The most distinctive residue of this site on the 5'/3'-nucleotidase SurE, from Gammaproteobacteria, is the methionine that begins the chain, offering a binder both a greasy side chain and a backbone for hydrogen bonds.

Target sequence: MRILLSNDDGVTAPGIQTLAAALREFAQVQVVAPNRNRSGSSNALTLESPLRSETLANGDISVIDGTPTDCVYLGVNALMRPRPDIVIAGINAGPNLGDDVIYSGTVAAAMEGRHLGFPALAVSLDGERHYDTAAAVTCRLLRMLSDAPLRSGRILNVNVPDVPLTAIRGWRVTRCGSRHPAQTVIHQQDPRGKPLMWIGPPGAKQDAGEETDFAAVAAGYISVTPLQVDLTAHGARGRLAEWLGRVDKGGAAW

Starting minibinder, 84 residues: SDEVTFNLKLEGKDEKGKIKKVEQEIKFPLKENLESMKMTLMAQANKMFSQMPGLTEEQEIEVYAKALKQTKKFLKKVEKLKKQ

Computed backbone of the complex, before any changes:
Amino acid sequence: MRILLSNDDGVTAPGIQTLAAALREFAQVQVVAPNRNRSGSSNALTLESPLRSETLANGDISVIDGTPTDCVYLGVNALMRPRPDIVIAGINAGPNLGDDVIYSGTVAAAMEGRHLGFPALAVSLDGERHYDTAAAVTCRLLRMLSDAPLRSGRILNVNVPDVPLTAIRGWRVTRCGSRHPAQTVIHQQDPRGKPLMWIGPPGAKQDAGEETDFAAVAAGYISVTPLQVDLTAHGARGRLAEWLGRVDKGGAAW
Amino acid sequence: SDEVTFNLKLEGKDEKGKIKKVEQEIKFPLKENLESMKMTLMAQANKMFSQMPGLTEEQEIEVYAKALKQTKKFLKKVEKLKKQ
Repeated sequence: MRILLSNDDGVTAPGIQTLAAALREFAQVQVVAPNRNRSGSSNALTLESPLRSETLANGDISVIDGTPTDCVYLGVNALMRPRPDIVIAGINAGPNLGDDVIYSGTVAAAMEGRHLGFPALAVSLDGERHYDTAAAVTCRLLRMLSDAPLRSGRILNVNVPDVPLTAIRGWRVTRCGSRHPAQTVIHQQDPRGKPLMWIGPPGAKQDAGEETDFAAVAAGYISVTPLQVDLTAHGARGRLAEWLGRVDKGGAAW
Repeated sequence: SDEVTFNLKLEGKDEKGKIKKVEQEIKFPLKENLESMKMTLMAQANKMFSQMPGLTEEQEIEVYAKALKQTKKFLKKVEKLKKQ
């Protein structure tokens, strides 16, 4: 089995190194990851400048100023021959839950690898201590995937509680929760008196109900949320068509 | 030789009852981990569904389950060869 492993914390981060070691016990693993932390990059793809890669002493590939999406794109289409069977992004230091996923470089890396033999995995630890727990969970999920058919083209967003493996309560299939909109901007001046602004903290949880990824992780469960790239609100198309038909009948010429 | 070969065969019926067949030969080093062989074969089966248009998700699950059964039989044979 051939695994392309990436992240957004950077090629030397402890989460990716712990997972790489665990996966190498039974699979061929190629790490292709950013040279530095690229948290908050979302799905950014570098189109207007060249990318450099460096092979490190341990065989891991560092992409200089690359996004997580760049790393997976290059790994799948150029750097890994034969092509990988699966892309795994992680283990992220900290969770990727609710509507925070739209900013996640971990989730974005998995999305880029969605069209291989299995669904791509985005794996996050809700903390920074028990990477071994999340690595063991990932290995178990891979074995389960080999025993049951799941179509590629989707992403499994996996959030693991930061506890020893023996304290994990089980699995939950979840939906993303949501946050209230973040509204805080912190204003400062630089040493020359020029204005600076910081994006403030995330909003409080709005939807953290029983079926959400927030609730599952808080209760000590592994949260598995199936994600897709298709952003179409399919259930709303009919109402939008009816609304447009009514309002366009108002005789507007353009 | 230091290689083993499996011919992965998928067979199912489309929604119109028409039989669809796809097969592919896959080679492994004999020393390769058995769980890794299984995961590779099942990943390949999932990719091969694109060559079998018209299957429902339920029919794909049935075809995949049959492929898994054949894969496990093959891996038992390979396990015996590794003991030689």

All structures and effects here come from computation, with nothing measured experimentally.

On the binder's first helix, Met39 nestles among the target's Met1, Phe26, Leu142 and Ser146, while Glu35, Lys38 and Lys47 form salt bridges with target Arg143, Asp147 and Asp85. The second helix lies along target Asp147, Pro149 and Arg151. Every mutation is made in the binder, on the current lead.

## Trial 1: Position 64

With Tyr64Leu, computed binding goes down. The tyrosine rests against target Pro149, which the shorter leucine only grazes, and binder Glu35 loses its salt bridge to target Arg143.

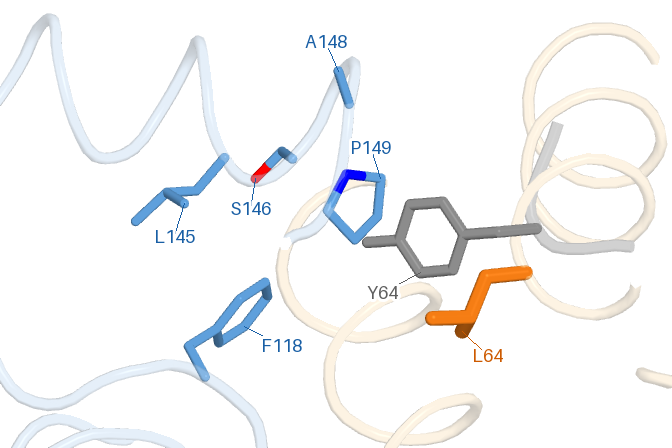
Tyr64Leu near target Pro149, with the old side chain gray, the new one orange and target residues blue. Each close-up shows one of several predicted models, with close polar atoms joined by dashes; the text counts only contacts that most of the models share.

## Trial 2: Positions 38, 47 and 64

Lys38Ser, Lys47Tyr and Tyr64Asp leave computed binding about level and are not kept. The lysines' salt bridges disappear, but in a shifted pose binder Tyr47 leans on target Arg83 and Leu116, and binder Asp64 pairs with target Arg151. Gains and losses seem to cancel.

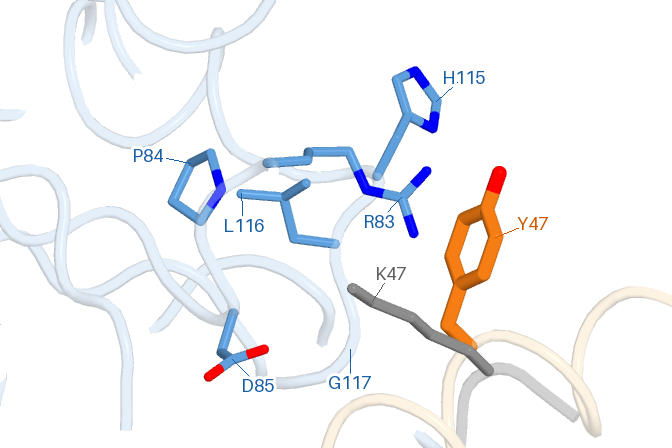
Lys47Tyr beside target Arg83, Asp85 and Leu116.

## Trial 3: Position 33

Asn33Leu makes the modelled interaction much weaker. The binder can no longer be placed reliably, which the contacts do not explain, since this loop asparagine has no stable partner on the target.

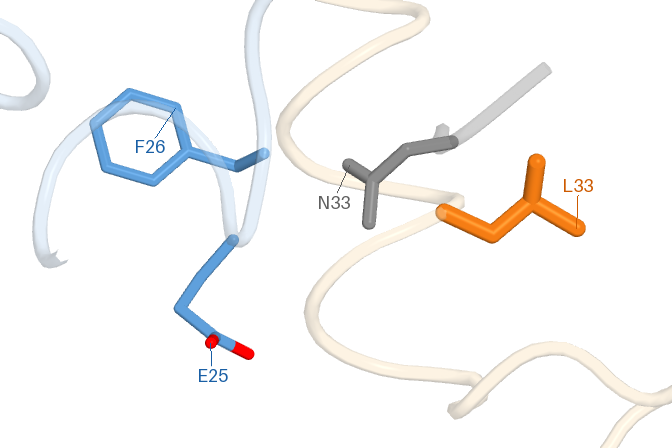
Asn33Leu near target Glu25 and Phe26.

## Trial 4: Positions 43 and 47

With Ala43Asp and Lys47Glu, the modelled interface deteriorates sharply. Both original side chains meet target Asp85, and the alanine also touches target Phe118. No dependable pose emerges, plausibly because two new carboxylates would face an acid.

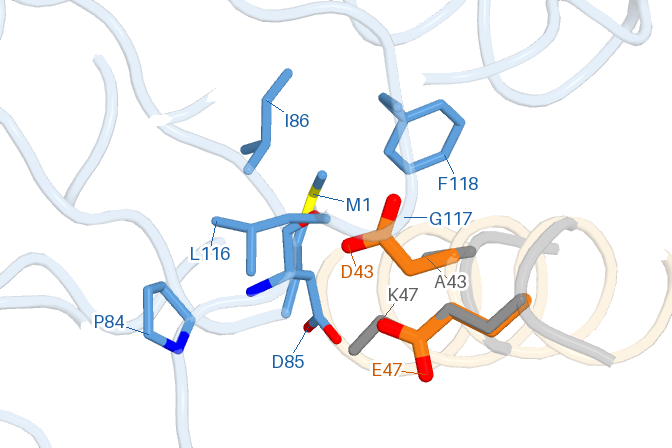
Ala43Asp and Lys47Glu laid onto the earlier pose, near target Asp85 and Phe118.

## Trial 5: Position 33

Asn33Ser makes little difference to computed binding and is set aside. The serine just brushes target Phe26. This binder loop may tolerate small polar residues more readily than leucine.

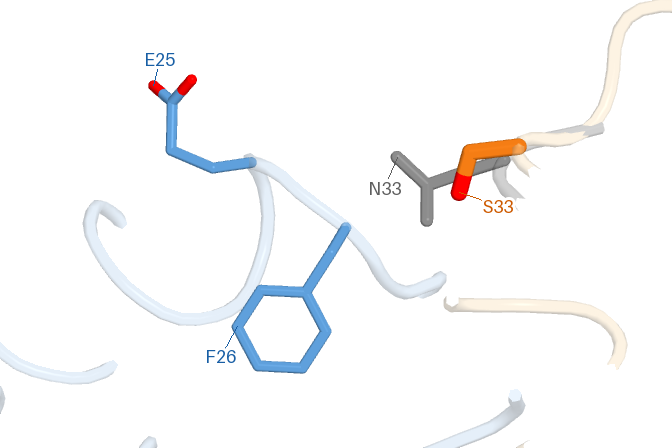
Asn33Ser near target Glu25 and Phe26.

## Trial 6: Position 49

Phe49Val improves the modelled interface, giving a new current lead. Neither side chain at this first-helix position steadily touches the target, so the contacts offer no explanation. The smaller residue might let the binder's helices settle differently.

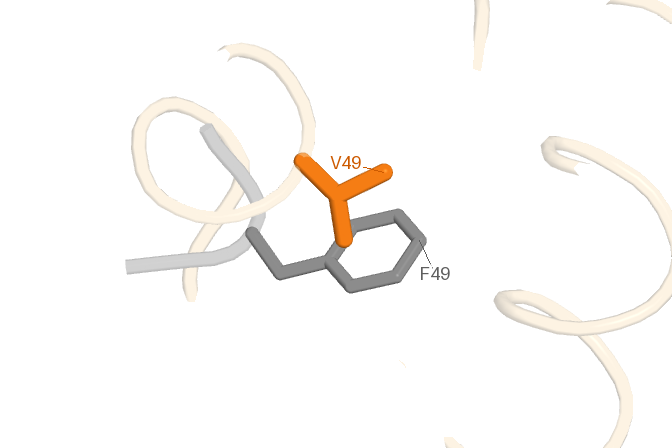
Phe49Val, with no target residue close enough to draw.

## Trial 7: Position 56

After Thr56Ser the modelled interaction is much the same, and the current lead stands. The loop threonine makes no lasting contact; the serine skims target Arg151, which also gains a hydrogen bond to the backbone of binder Leu55, without evident benefit.

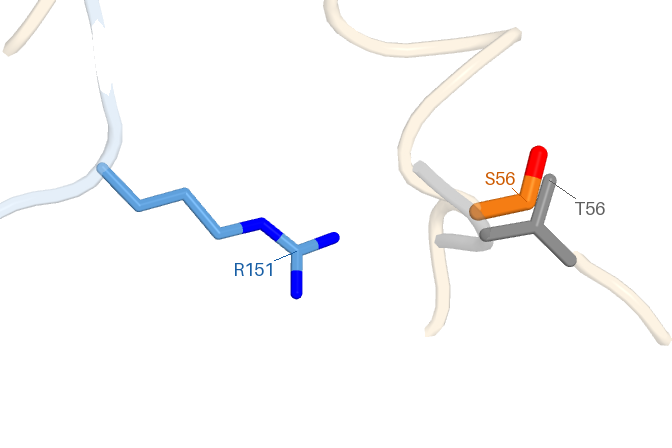
Thr56Ser beside target Arg151.

## Trial 8: Positions 36 and 39

Ser36Glu with Met39Phe sends computed binding far down. The glutamate lies against target Phe26 but gives up the serine's hydrogen bond to its backbone. The phenylalanine keeps the methionine's partners and adds target Arg143 and Ser146, yet binder Glu35 and Met42 lose their packing against those same residues. The rigid ring may crowd its neighbours, though either mutation could be responsible.

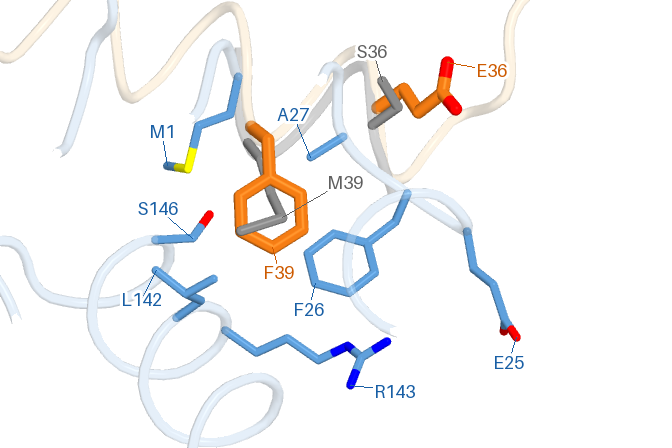
Met39Phe and Ser36Glu among target Met1, Phe26, Leu142 and Arg143.

## Trial 9: Positions 40, 42 and 57

Under Thr40Ile, Met42Leu and Glu57His, the modelled interface deteriorates greatly, leaving the pose uncertain. Isoleucine lacks the hydroxyl that bonds to the backbone of target Met1, and leucine may fit target Ser146 and Pro149 less well than methionine. The glutamate has no steady contact in the current lead, but the three effects cannot be separated.

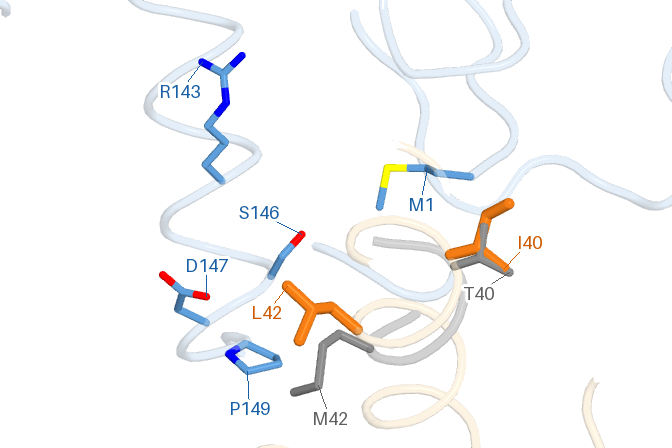
Met42Leu and Thr40Ile laid onto the earlier pose, near target Met1, Ser146 and Pro149.

## Trial 10: Position 39

Met39Val alone makes the modelled interaction far weaker. No convincing pose remains, probably because a short, branched valine cannot reach in among target Met1, Phe26 and Leu142 as methionine does.

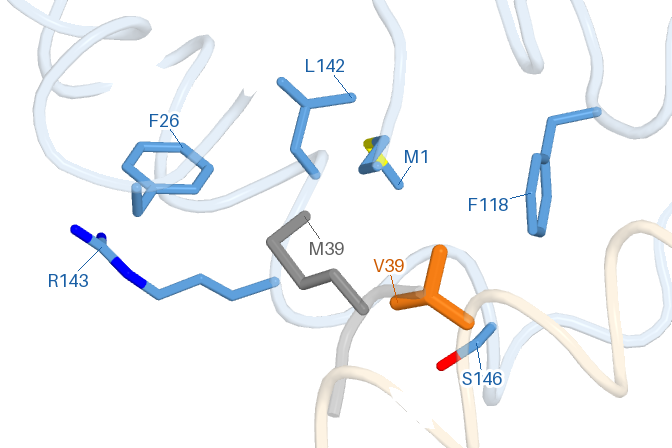
Met39Val facing target Met1, Phe26 and Leu142.

## Trial 11: Positions 42 and 68

With Met42Tyr and Leu68Lys, computed binding drops steeply and the binder has no settled position. The methionine covers target Ser146 and Pro149, and the second-helix leucine sits against target Asp147. A bulky ring, a new charge or both may spoil that fit.

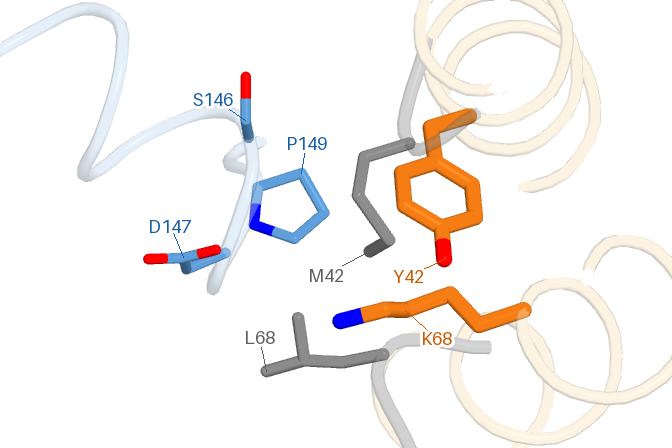
Met42Tyr and Leu68Lys near target Ser146, Asp147 and Pro149.

## Trial 12: Positions 44, 47 and 77

Gln44Lys, Lys47Met and Lys77Glu raise computed binding, and all three join the current lead. Binder Lys47, by now only grazing target Asp85, gives way to a methionine lying against target Leu116 and Gly117. Binder Lys44 comes just within reach of that aspartate, while position 77 stays out of contact. The nonpolar packing is a likely contributor, though it is not tested alone.

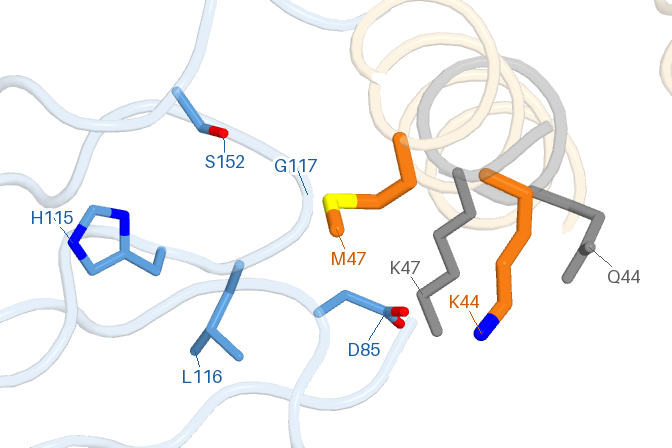
Lys47Met and Gln44Lys beside target Asp85, Leu116 and Gly117.

## Trial 13: Positions 24 and 64

With Gln24Lys and Tyr64Leu, the modelled interaction gets stronger, and both are carried forward. Position 24, on a binder strand, has no stable target contact before or after. The leucine keeps the tyrosine's contact with target Pro149 and adds target Arg151, which now also meets binder Val49 and hydrogen bonds to binder Asn46. Tyr64Leu alone was unfavorable in trial 1, so the intervening mutations or the accompanying lysine presumably matter.

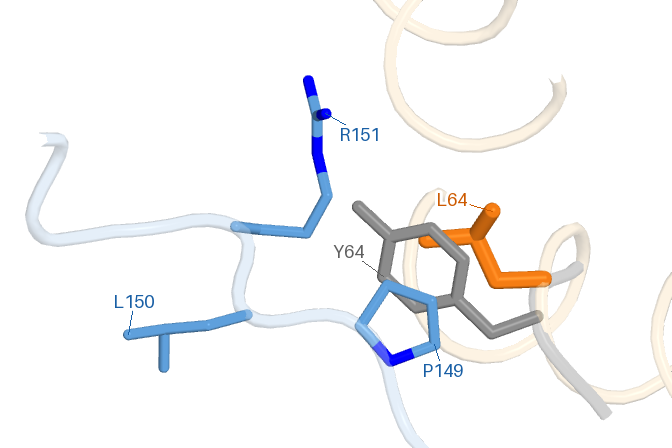
Tyr64Leu beside target Pro149 and Arg151.

## Trial 14: Positions 38, 43 and 68

Lys38Arg, Ala43Ile and Leu68Arg weaken the modelled interaction severely. Both arginines pair with target Asp147, as only the lysine did before, and the isoleucine trades target Asp85 for Met1. Binder Met42 loses target Pro149, and binder Asn46 its hydrogen bonds to target Arg151, suggesting that added bulk displaces the helix.

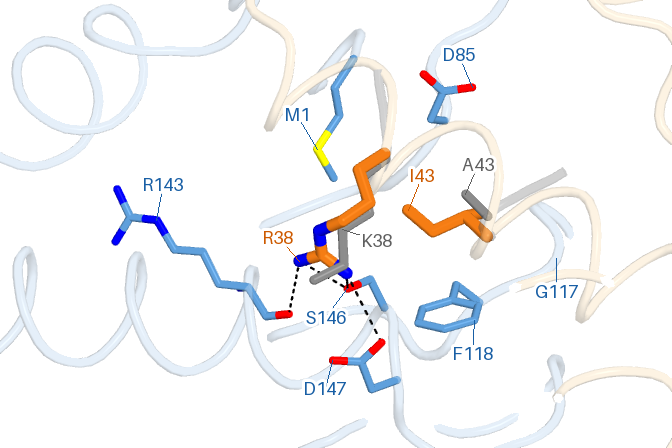
Ala43Ile and Lys38Arg near target Met1, Phe118 and Asp147.

## Trial 15: Positions 2, 47 and 50

Asp2Asn, Met47Gln and Ser50Asp hold computed binding roughly steady and are not adopted. The new aspartate replaces a hydrogen bond to target Arg151 with salt bridges to it and target Arg154. The glutamine loses contact with target Leu116, perhaps offsetting that gain, and binder position 2 remains uninvolved.

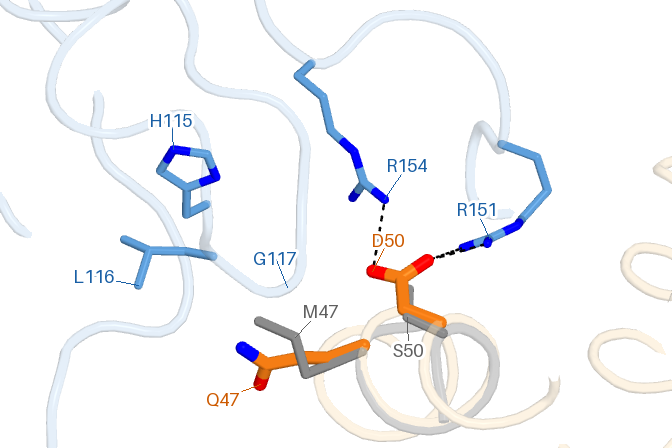
Met47Gln and Ser50Asp near target Leu116, Arg151 and Arg154.

## Trial 16: Positions 39 and 47

With Met39Phe and Met47Lys, the modelled interface deteriorates drastically, and no reliable pose is found. The ring may be too rigid for the pocket around target Phe26 and Leu142, while the lysine would bring a charge to the nonpolar contact with target Leu116.

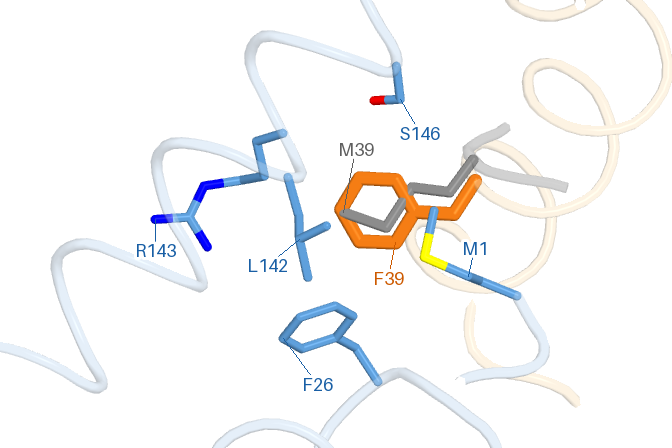
Met39Phe among target Met1, Phe26 and Leu142.

## Trial 17: Positions 50 and 68

Ser50Glu plus Leu68Arg takes computed binding down a long way. The glutamate bonds to target Ser152 where the serine held target Arg151, and binder Asn46 also lets go of Arg151. The new arginine lies against target Asp147 like the leucine, without a salt bridge. The disrupted hydrogen bonds are a plausible cause.

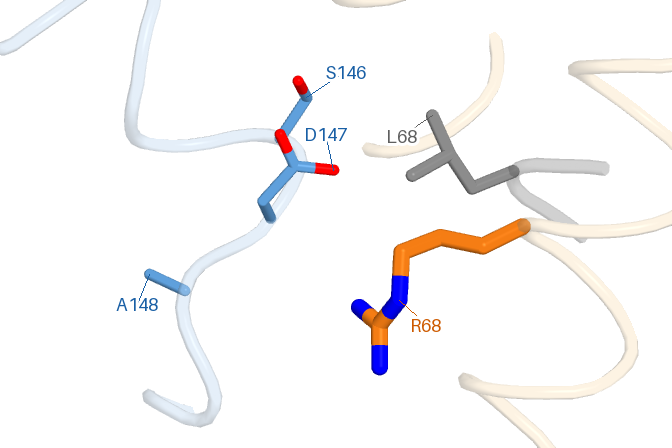
Leu68Arg beside target Ser146, Asp147 and Ala148.

## What this target wants

The best design comes from trial 13 and carries Gln24Lys, Gln44Lys, Lys47Met, Phe49Val, Tyr64Leu and Lys77Glu. Its computed binding is far above that of the start, and its interface is predicted with confidence.

Final sequence: SDEVTFNLKLEGKDEKGKIKKVEKEIKFPLKENLESMKMTLMAKANMMVSQMPGLTEEQEIEVLAKALKQTKKFLKEVEKLKKQ

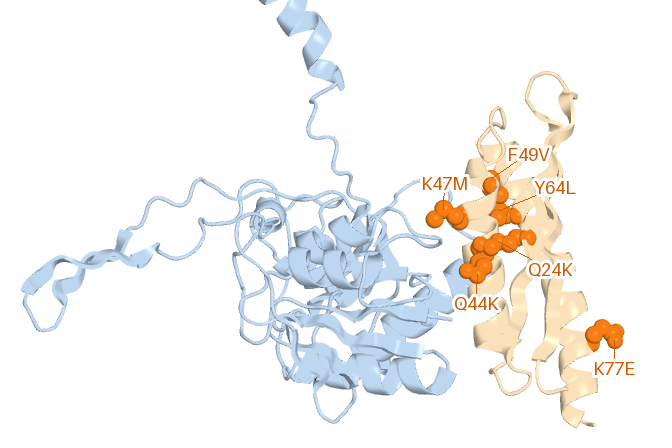
The final complex, with the target pale blue, the binder pale orange and side chains that differ from the start as orange spheres.

The predictions favor a binder helix anchored by a flexible Met39 among target Met1, Phe26 and Leu142. Around it, binder Ser36 and Thr40 supply hydroxyls to the target backbone, Met42 provides nonpolar cover, and Ala43 stays small. Binder Lys38 and Lys44 pair with target Asp147 and Asp85, and binder Met47 suits target Leu116, although that position accepts some variety. Further along, target Arg151 is enclosed by the binder's polar Asn46, Ser50 and Glu60 and aliphatic Val49 and Leu64.

The predictions argue most directly against valine at binder position 39 and leucine at 33. On the weaker evidence of combined mutations, they also disfavor phenylalanine at 39, larger residues at 43, positive charge at 68 and acids facing target Asp85. Extra salt bridges bring no predicted gain where existing packing and hydrogen bonds are lost alongside them.